Student: This site on the putative type IV secretion lipoprotein VirB7 mixes charged, polar and oily groups across strands and loops. How can a nanobody cover the oily parts while still giving the polar groups partners?

The target is: MKRIIPAIFLMLLLTGCSRDLKAVYSNENGSPVKQGGAKPFTFEVYSELEIVKIRTYHWNDGKGSPAGDIILVGADGKERRRWNAEAKTGRNGVASAIWEAETGIILKPGRYSVKTSDDRTWSYNEASLGAGFTSIYTQK

The starting nanobody is: EVKLVESGGGLVQPGGSLRLSCAASGSISRLYEMGWYRQTPGKQRDLVADITYDGSTIYGDSVKGRFTISRDNTKNTVYLQMNSLKPEDTAVYYCYGESRLGNEYWGQGTQVTVSS

This is the structural model for those sequences.
């Protein structure tokens, strides 16, 4: 019936990134990746922000990487938080290509960096300026 | 914020051809996978075609041999060449994109109607 179709269109209008998670910081791209010494991902927080998830990419020449830790570091170089990450399979089928942490913390304005416990398997390329591929999410 | 914009839909006679385009823009515009799904009223979205940044392709069974997906990575654009169109190809066609970290993006859809 036509009323069901309008409900479907309304659902489509809401399916953007407005209701679930939004990647507020991200340096990934589709270009081929390298491994063997990714740099930390540095970002600037300008106003108080809750972050709920961090993902890092660990394609590692198609081998993936057993999940270790994702670490948040402040501008003073000190560890603020450390999470034991959960491994996820990449869309291309590589097991443990994605590390994921549920973070649930509020960041004050300042400079932060993300590190991982295994920068040798953390994917990067020239487009990321050598920094490991990272996405940081907020809840909309 | 990634935005996907489709174009090229319309009305075509059976046996005709149509070419769809989808351009990605925004802060993460170089998606790893791009492709097309289609949906008829009351049904789930079905895979039509998918292509990776490296050019690997997958096609839905009902379109193999008739549809060709391609992409231009310099324009962040994916194309769907649809030949030998049949009435059962009538649907809304949605552009789809996925980042390496698994972020999913959908276009608003474009109508394709195959009718005499």

Tutor: We can work that out edit by edit, numbering each chain sequentially rather than by an antibody scheme. The structures and binding effects are computed, not measured, and may be mistaken.

Student: What happens with Y32E/L101F in the binder?

Tutor: Y32 in CDR1 touches target N92. L101 in CDR3 nestles among target E28, R55, T56, Y57, I98, T134 and S135, with backbone hydrogen bonds to E28 and R55. Predicted affinity falls sharply, and no reliable bound structure emerges. Phenylalanine may be too bulky for that pocket, but the new glutamate could also be responsible.

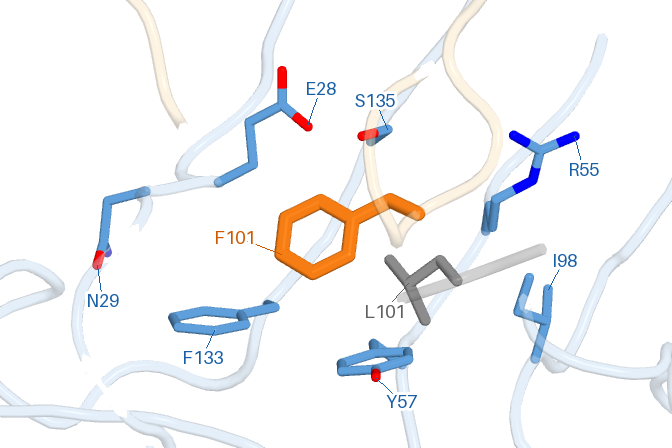
Binder edit L101F, with the old side chain gray, the new one orange, and target residues including E28, R55 and Y57 blue. These views use one predicted model apiece and draw its polar contacts as dashes; a bond that most other predictions lack is treated as absent in the text.

Student: What about R100F?

Tutor: R100 in CDR3 hydrogen-bonds to the backbone of target N29, G30 and S31, rests against Y57 and F133, and bonds to E28 through its own backbone. The candidate is a much poorer predicted binder, with no dependable placement. A phenyl ring cannot replace the side chain's hydrogen bonds, which this design may rely on.

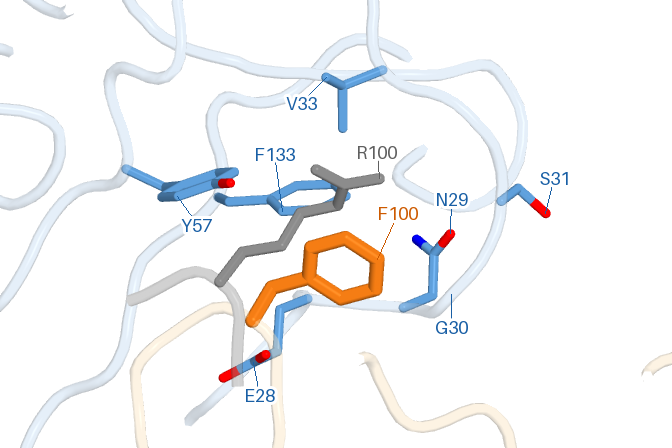
R100F beside target E28 through S31, Y57 and F133.

Student: And L101R?

Tutor: This replaces the leucine lying against target Y57, I98 and their neighbors, and it is expected to hurt badly. The binding position becomes uncertain. Burying a long, charged side chain where leucine sat is probably costly.

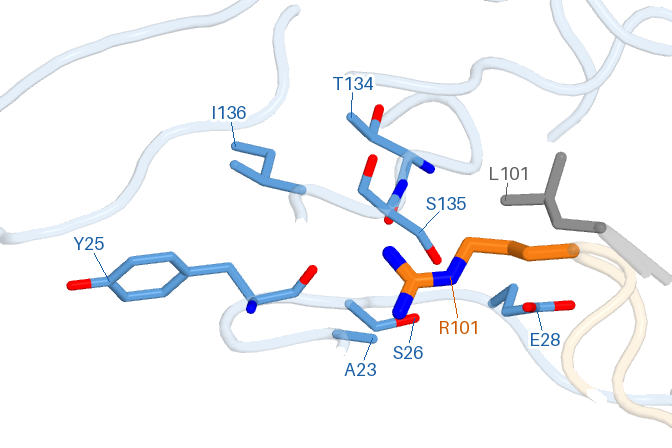
L101R laid onto the earlier pose, near target S26, E28 and S135.

Student: How does E33L/L101G fare?

Tutor: E33 in CDR1 forms a salt bridge with target R91, while L101 occupies its pocket on the strands. Predicted affinity decreases greatly, leaving no trustworthy contacts to read. Glycine would empty the pocket and loosen the loop, though its effect cannot be separated from that of E33L.

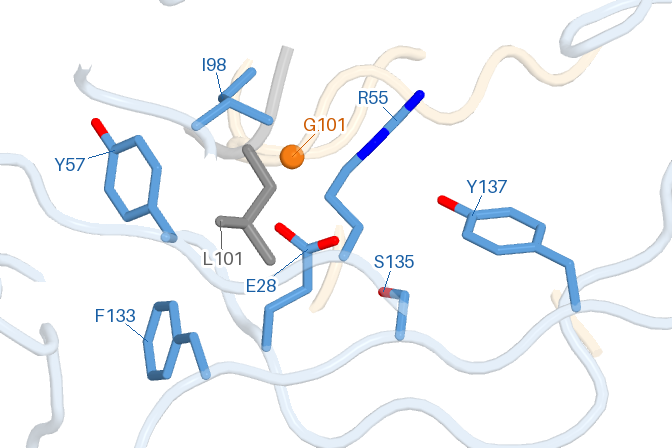
L101G among target R55, Y57, I98 and S135.

Student: What if the edits are L101R/E104D?

Tutor: Unlike the enclosed L101, E104 in CDR3 has no lasting contact with the target. This candidate is expected to be a far weaker binder, and it has no convincing placement. Shortening the nearby acid apparently does not make up for arginine at 101.

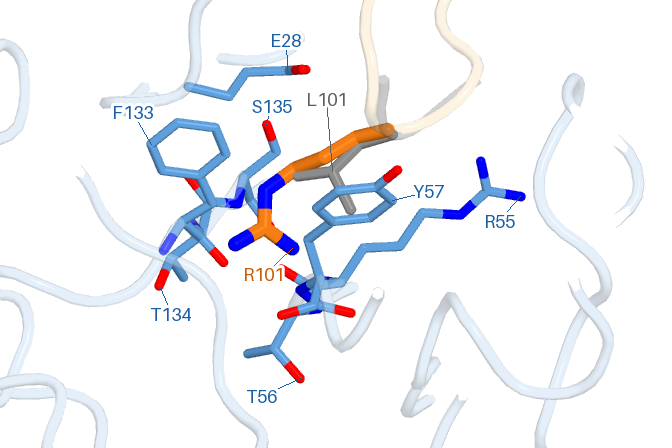
L101R overlaid on the earlier pose, with target R55, T56 and Y57.

Student: What does Y53L/N103R do?

Tutor: Y53 in CDR2 lies against target G30 and S31 and hydrogen-bonds to S31. N103 in CDR3 touches and hydrogen-bonds to target Y137. Predicted affinity falls steeply, and the complex is too uncertain to interpret. Arginine may not fit where a small polar group sat, or leucine may cover the target loop poorly.

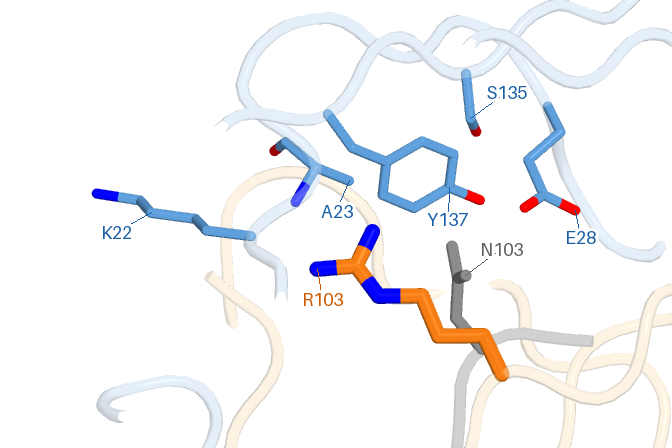
N103R laid onto the earlier pose, near target K22, S135 and Y137.

Student: And Y53Q/Y96Q?

Tutor: Y53 has those contacts with target G30 and S31, while Y96 in CDR3 only grazes target R91. Predicted affinity is about unchanged, so the starting design remains the best design so far. Q53 touches target G30 and bonds to the S31 backbone, and Q96 makes no regular contact. The backbone bond to target G30 passes from binder R30 to S29, and binder Y32 leaves target N92. A ring at 53 seems dispensable here.

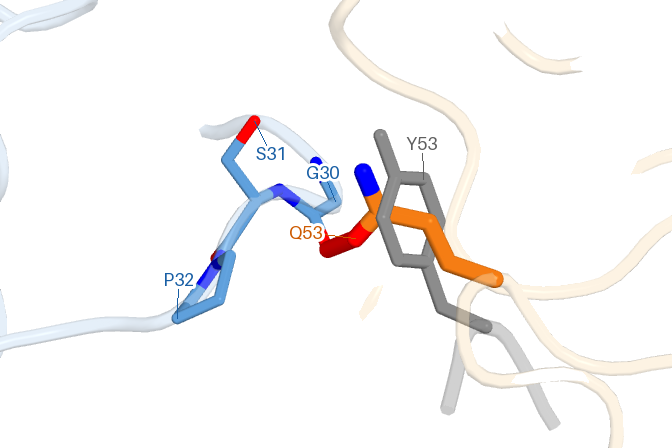
Y53Q beside target G30, S31 and P32.

Student: What about E33V/Y53W?

Tutor: E33 supplies a salt bridge to target R91, and Y53 a hydrogen bond to target S31. Predicted affinity rises, making this the best design so far. Both bonds disappear, but V33 still touches target R91, and W53 covers target G30 and S31. Binder D50 now forms a salt bridge with R91, and binder Y32 moves from target N92 to R91. The substitute charge partner and broader ring may both contribute.

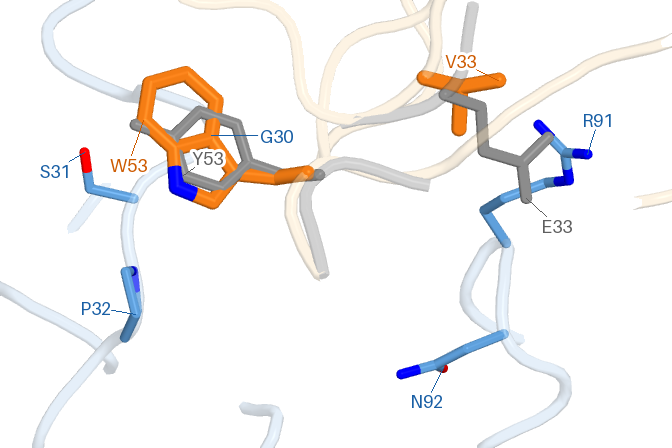
E33V/Y53W with target G30, S31, P32, R91 and N92.

Student: Building on that design, what does L101Q do?

Tutor: L101 still sits among target R55, Y57 and I98. The candidate is a far poorer predicted binder and cannot be placed with confidence. Glutamine is near leucine in size, which suggests that the pocket needs nonpolar character as well as filling.

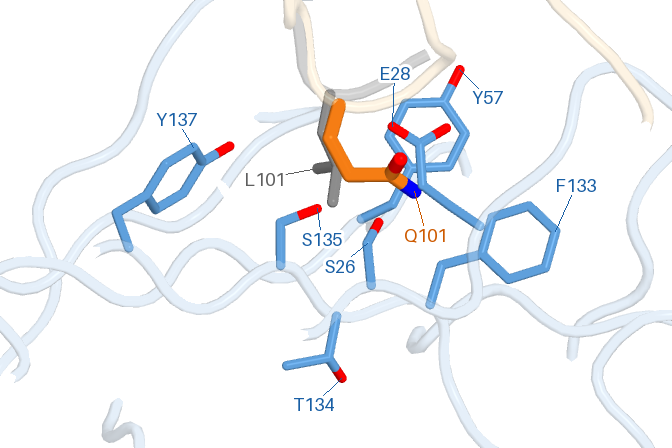
L101Q overlaid on the earlier pose, near target E28, Y57 and S135.

Student: How about I58T/G102L?

Tutor: I58 in CDR2 only brushes target R91, and G102 in CDR3 scarcely reaches target R55. The pair is expected to help, and both edits carry forward. L102 now lies against target R91 and I98, while T58 has no persistent contact. Binder Y32 also gains contact with target G30 and a hydrogen bond to N92. Added nonpolar burial by leucine is a plausible reason, though neither edit is seen alone.

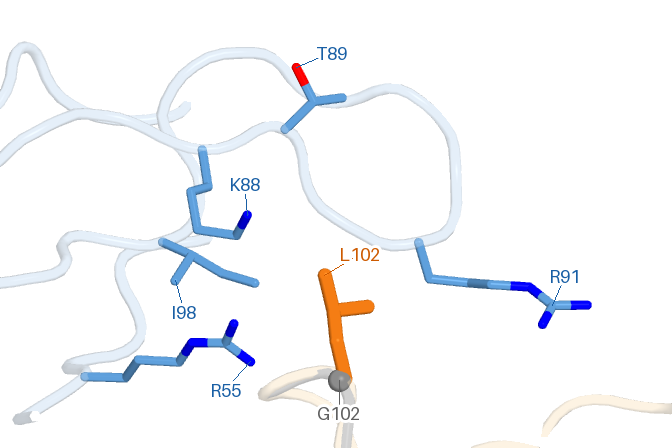
G102L near target R55, R91 and I98.

Student: What happens with R30V?

Tutor: R30 in CDR1 touches target N29, hydrogen-bonds to S31 and pairs backbone to backbone with G30. Predicted affinity increases, and this becomes the best design so far. V30 keeps the backbone bond and sits against target G30. Binder I28 gains contact with target E28 and N29, and W53 reaches target P32. A compact side chain probably lets the loops settle together.

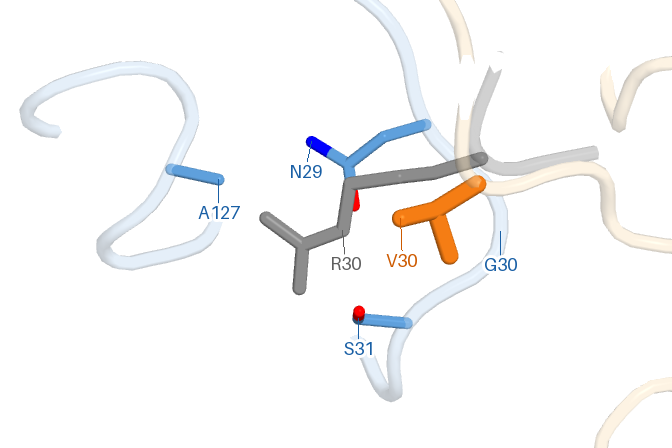
R30V beside target N29, G30 and S31.

Student: And D50N/R100K?

Tutor: D50 in CDR2 pairs with target R91. R100 bonds to the target loop from E28 to S31 and now to Y57, also touching V33 and F133. Predicted affinity decreases sharply. The nanobody sits differently, and neither new residue keeps hold of the target. Asparagine loses the charge, and lysine lacks arginine's spread of hydrogen-bond donors, so either could explain it.

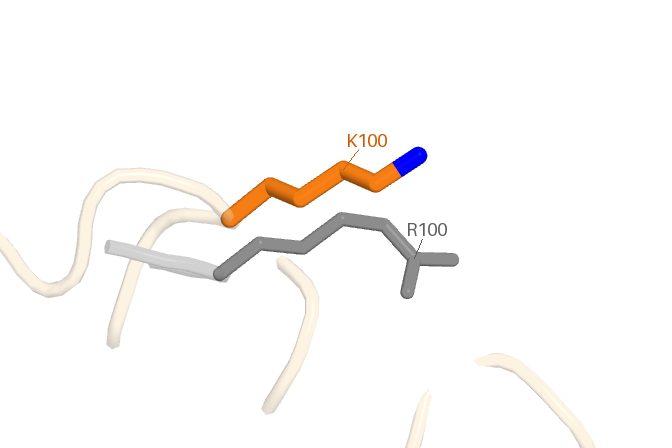
R100K with the old binder laid onto the new pose and no target residue close enough to draw.

Student: What does I28T/L102W give?

Tutor: I28 in CDR1 touches target E28 and N29, and L102 touches target R91 and I98. The result is a poorer predicted binder. T28 loses its contacts, while W102 meets target R55, K88 and I98 but leaves R91. Those losses may outweigh the gains, which include a backbone bond from binder L101 to target Y137.

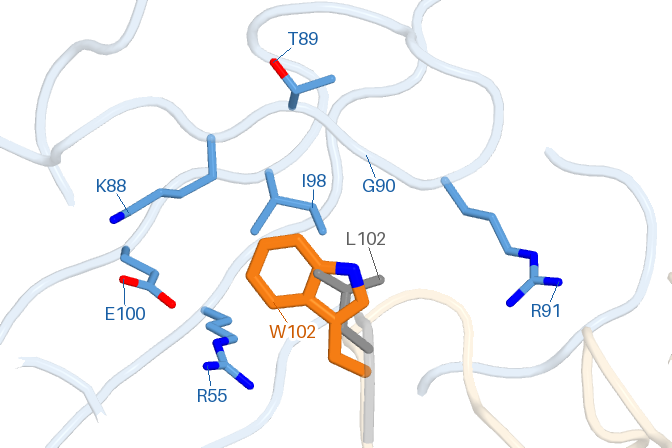
L102W among target R55, K88, R91 and I98.

Student: How does Y32L/S99Y compare?

Tutor: Y32 rests against target G30 and R91, and S99 in CDR3 hydrogen-bonds to target E28. The candidate is expected to be a much weaker binder. L32 retains only target G30. Y99 touches target E28 and N29 without the hydrogen bond, and binder I28 loses both residues, although L101 gains target F133. Tyrosine may crowd out I28, and uncovering R91 may add to the cost.

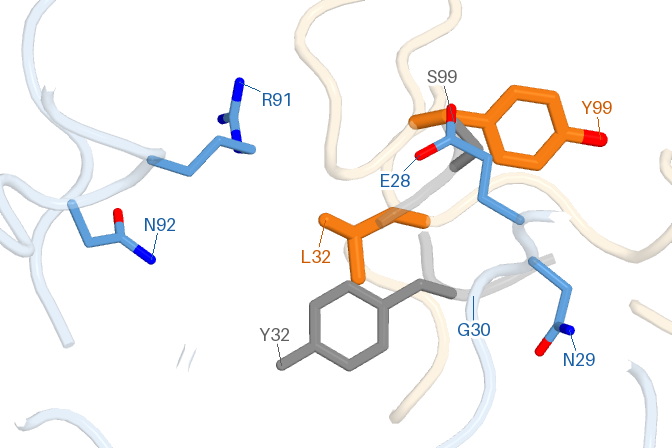
Y32L/S99Y with target E28, N29, G30 and R91.

Student: What about I28N/R100F?

Tutor: I28 lies against target E28 and N29, while R100 bonds to that loop and to target Y57. Predicted affinity holds about level, and the edits are not kept. F100 preserves the backbone bond to target E28 and contacts N29, G30, Y57 and F133. N28 bonds to the target S26 backbone and touches N27, and binder N103 gains a bond to target E28. R100F was very costly in the starting design, so I28N, the edits accumulated since, or both may compensate.

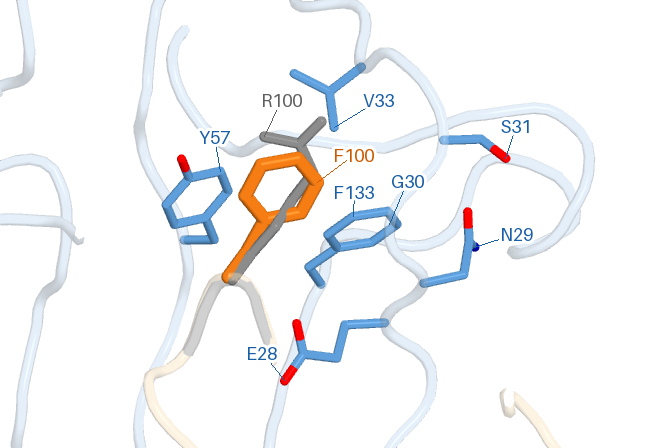
R100F near target N29, G30, Y57 and F133.

Student: And I28P/L101I?

Tutor: These replace the isoleucine beside target E28 and N29 and the leucine in the pocket. Together they are expected to hurt greatly. I101 keeps most pocket contacts but misses target I98, and P28 has no stable contact. Binder S29 takes over the bond to target G30 from V30, R100 loses its bond to target N29, and N103 gains one to target E28. Proline may distort CDR1, or isoleucine's branching may fit the pocket poorly.

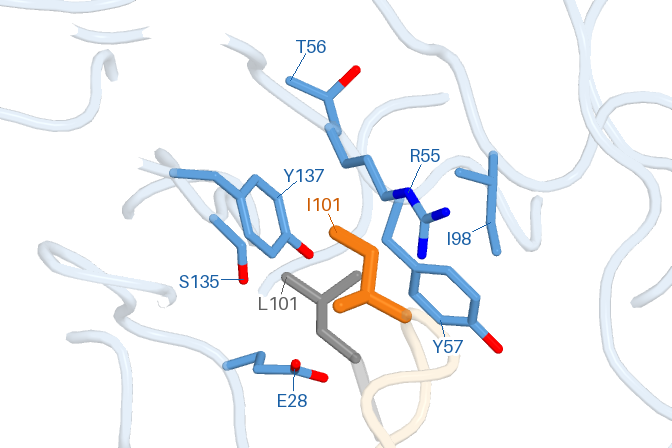
L101I among target R55, T56, Y57 and I98.

Student: What does W53F change?

Tutor: W53 covers target G30, S31 and P32. The candidate is about as good a predicted binder, and tryptophan stays. F53 covers the same residues, although binder N103 loses a hydrogen bond to target S135. The smaller ring appears sufficient for this patch.

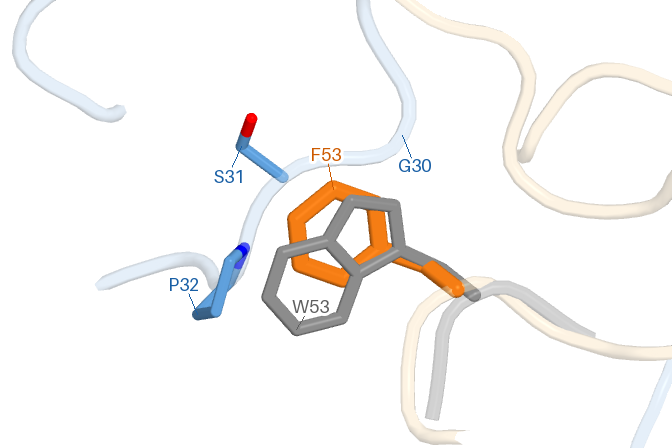
W53F beside target G30, S31 and P32.

Student: How about I28Y/N103T?

Tutor: I28 contacts target E28 and N29, and N103 hydrogen-bonds to target S135 and Y137. Predicted affinity stays much the same, so neither edit is adopted. Y28 shifts to target S26 and N27, bonding to the S26 backbone, and T103 keeps the Y137 bond. Binder E1 gains a salt bridge with target K22, while V30 and R100 lose packing against target G30 and V33, respectively. The gains and losses may cancel.

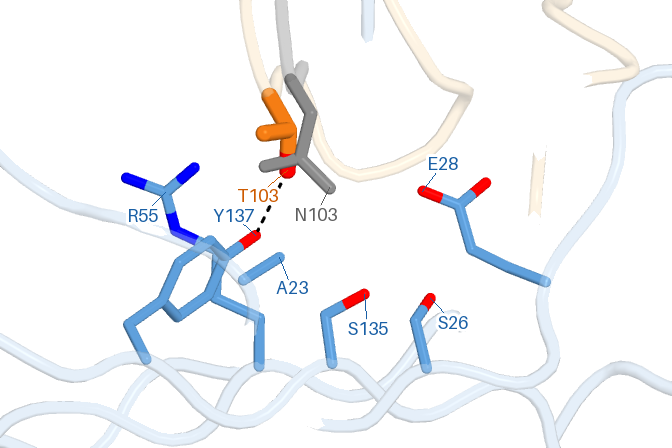
N103T near target E28, S135 and Y137.

Student: Which design is best overall?

Tutor: The one carrying R30V/E33V/Y53W/I58T/G102L. It is a far better predicted binder than the start, with a confidently modelled interface.

Its sequence is: EVKLVESGGGLVQPGGSLRLSCAASGSISVLYVMGWYRQTPGKQRDLVADITWDGSTTYGDSVKGRFTISRDNTKNTVYLQMNSLKPEDTAVYYCYGESRLLNEYWGQGTQVTVSS

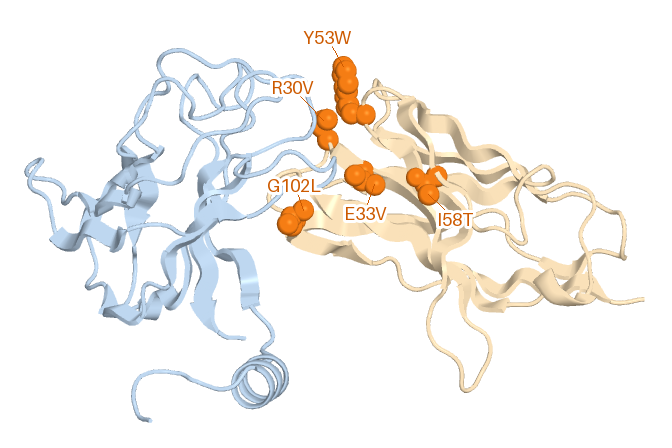
The whole final complex, with the target pale blue, the binder pale orange, and side chains that differ from the start as orange spheres.

Student: So what does this target want from a binder?

Tutor: The predictions favor a CDR3 anchored by leucine at 101, in the pocket around target R55, Y57 and I98. Every candidate replacing it is a far poorer predicted binder, though only arginine and glutamine appear as single edits. Around it, they favor small hydrogen-bonding residues at 99 and 103 for target E28 and Y137, and leucine at 102 against target R91 and I98. Arginine at 100 suits the backbone of the target's N29 to S31 loop, with phenylalanine tolerated in only one setting.

Along that same loop, the favored binder has a compact valine at 30 and tryptophan or phenylalanine at 53, while position 28 accepts some variety. Target R91 is best served by nonpolar cover from binder Y32, V33 and L102, plus salt bridges from D50 and E98.

The predictions argue against charge or polarity at 101. Less certainly, because those edits come in pairs, they also discourage large side chains at 99 and 103, tryptophan at 102, proline at 28, and giving up the acid at 50 together with the arginine at 100.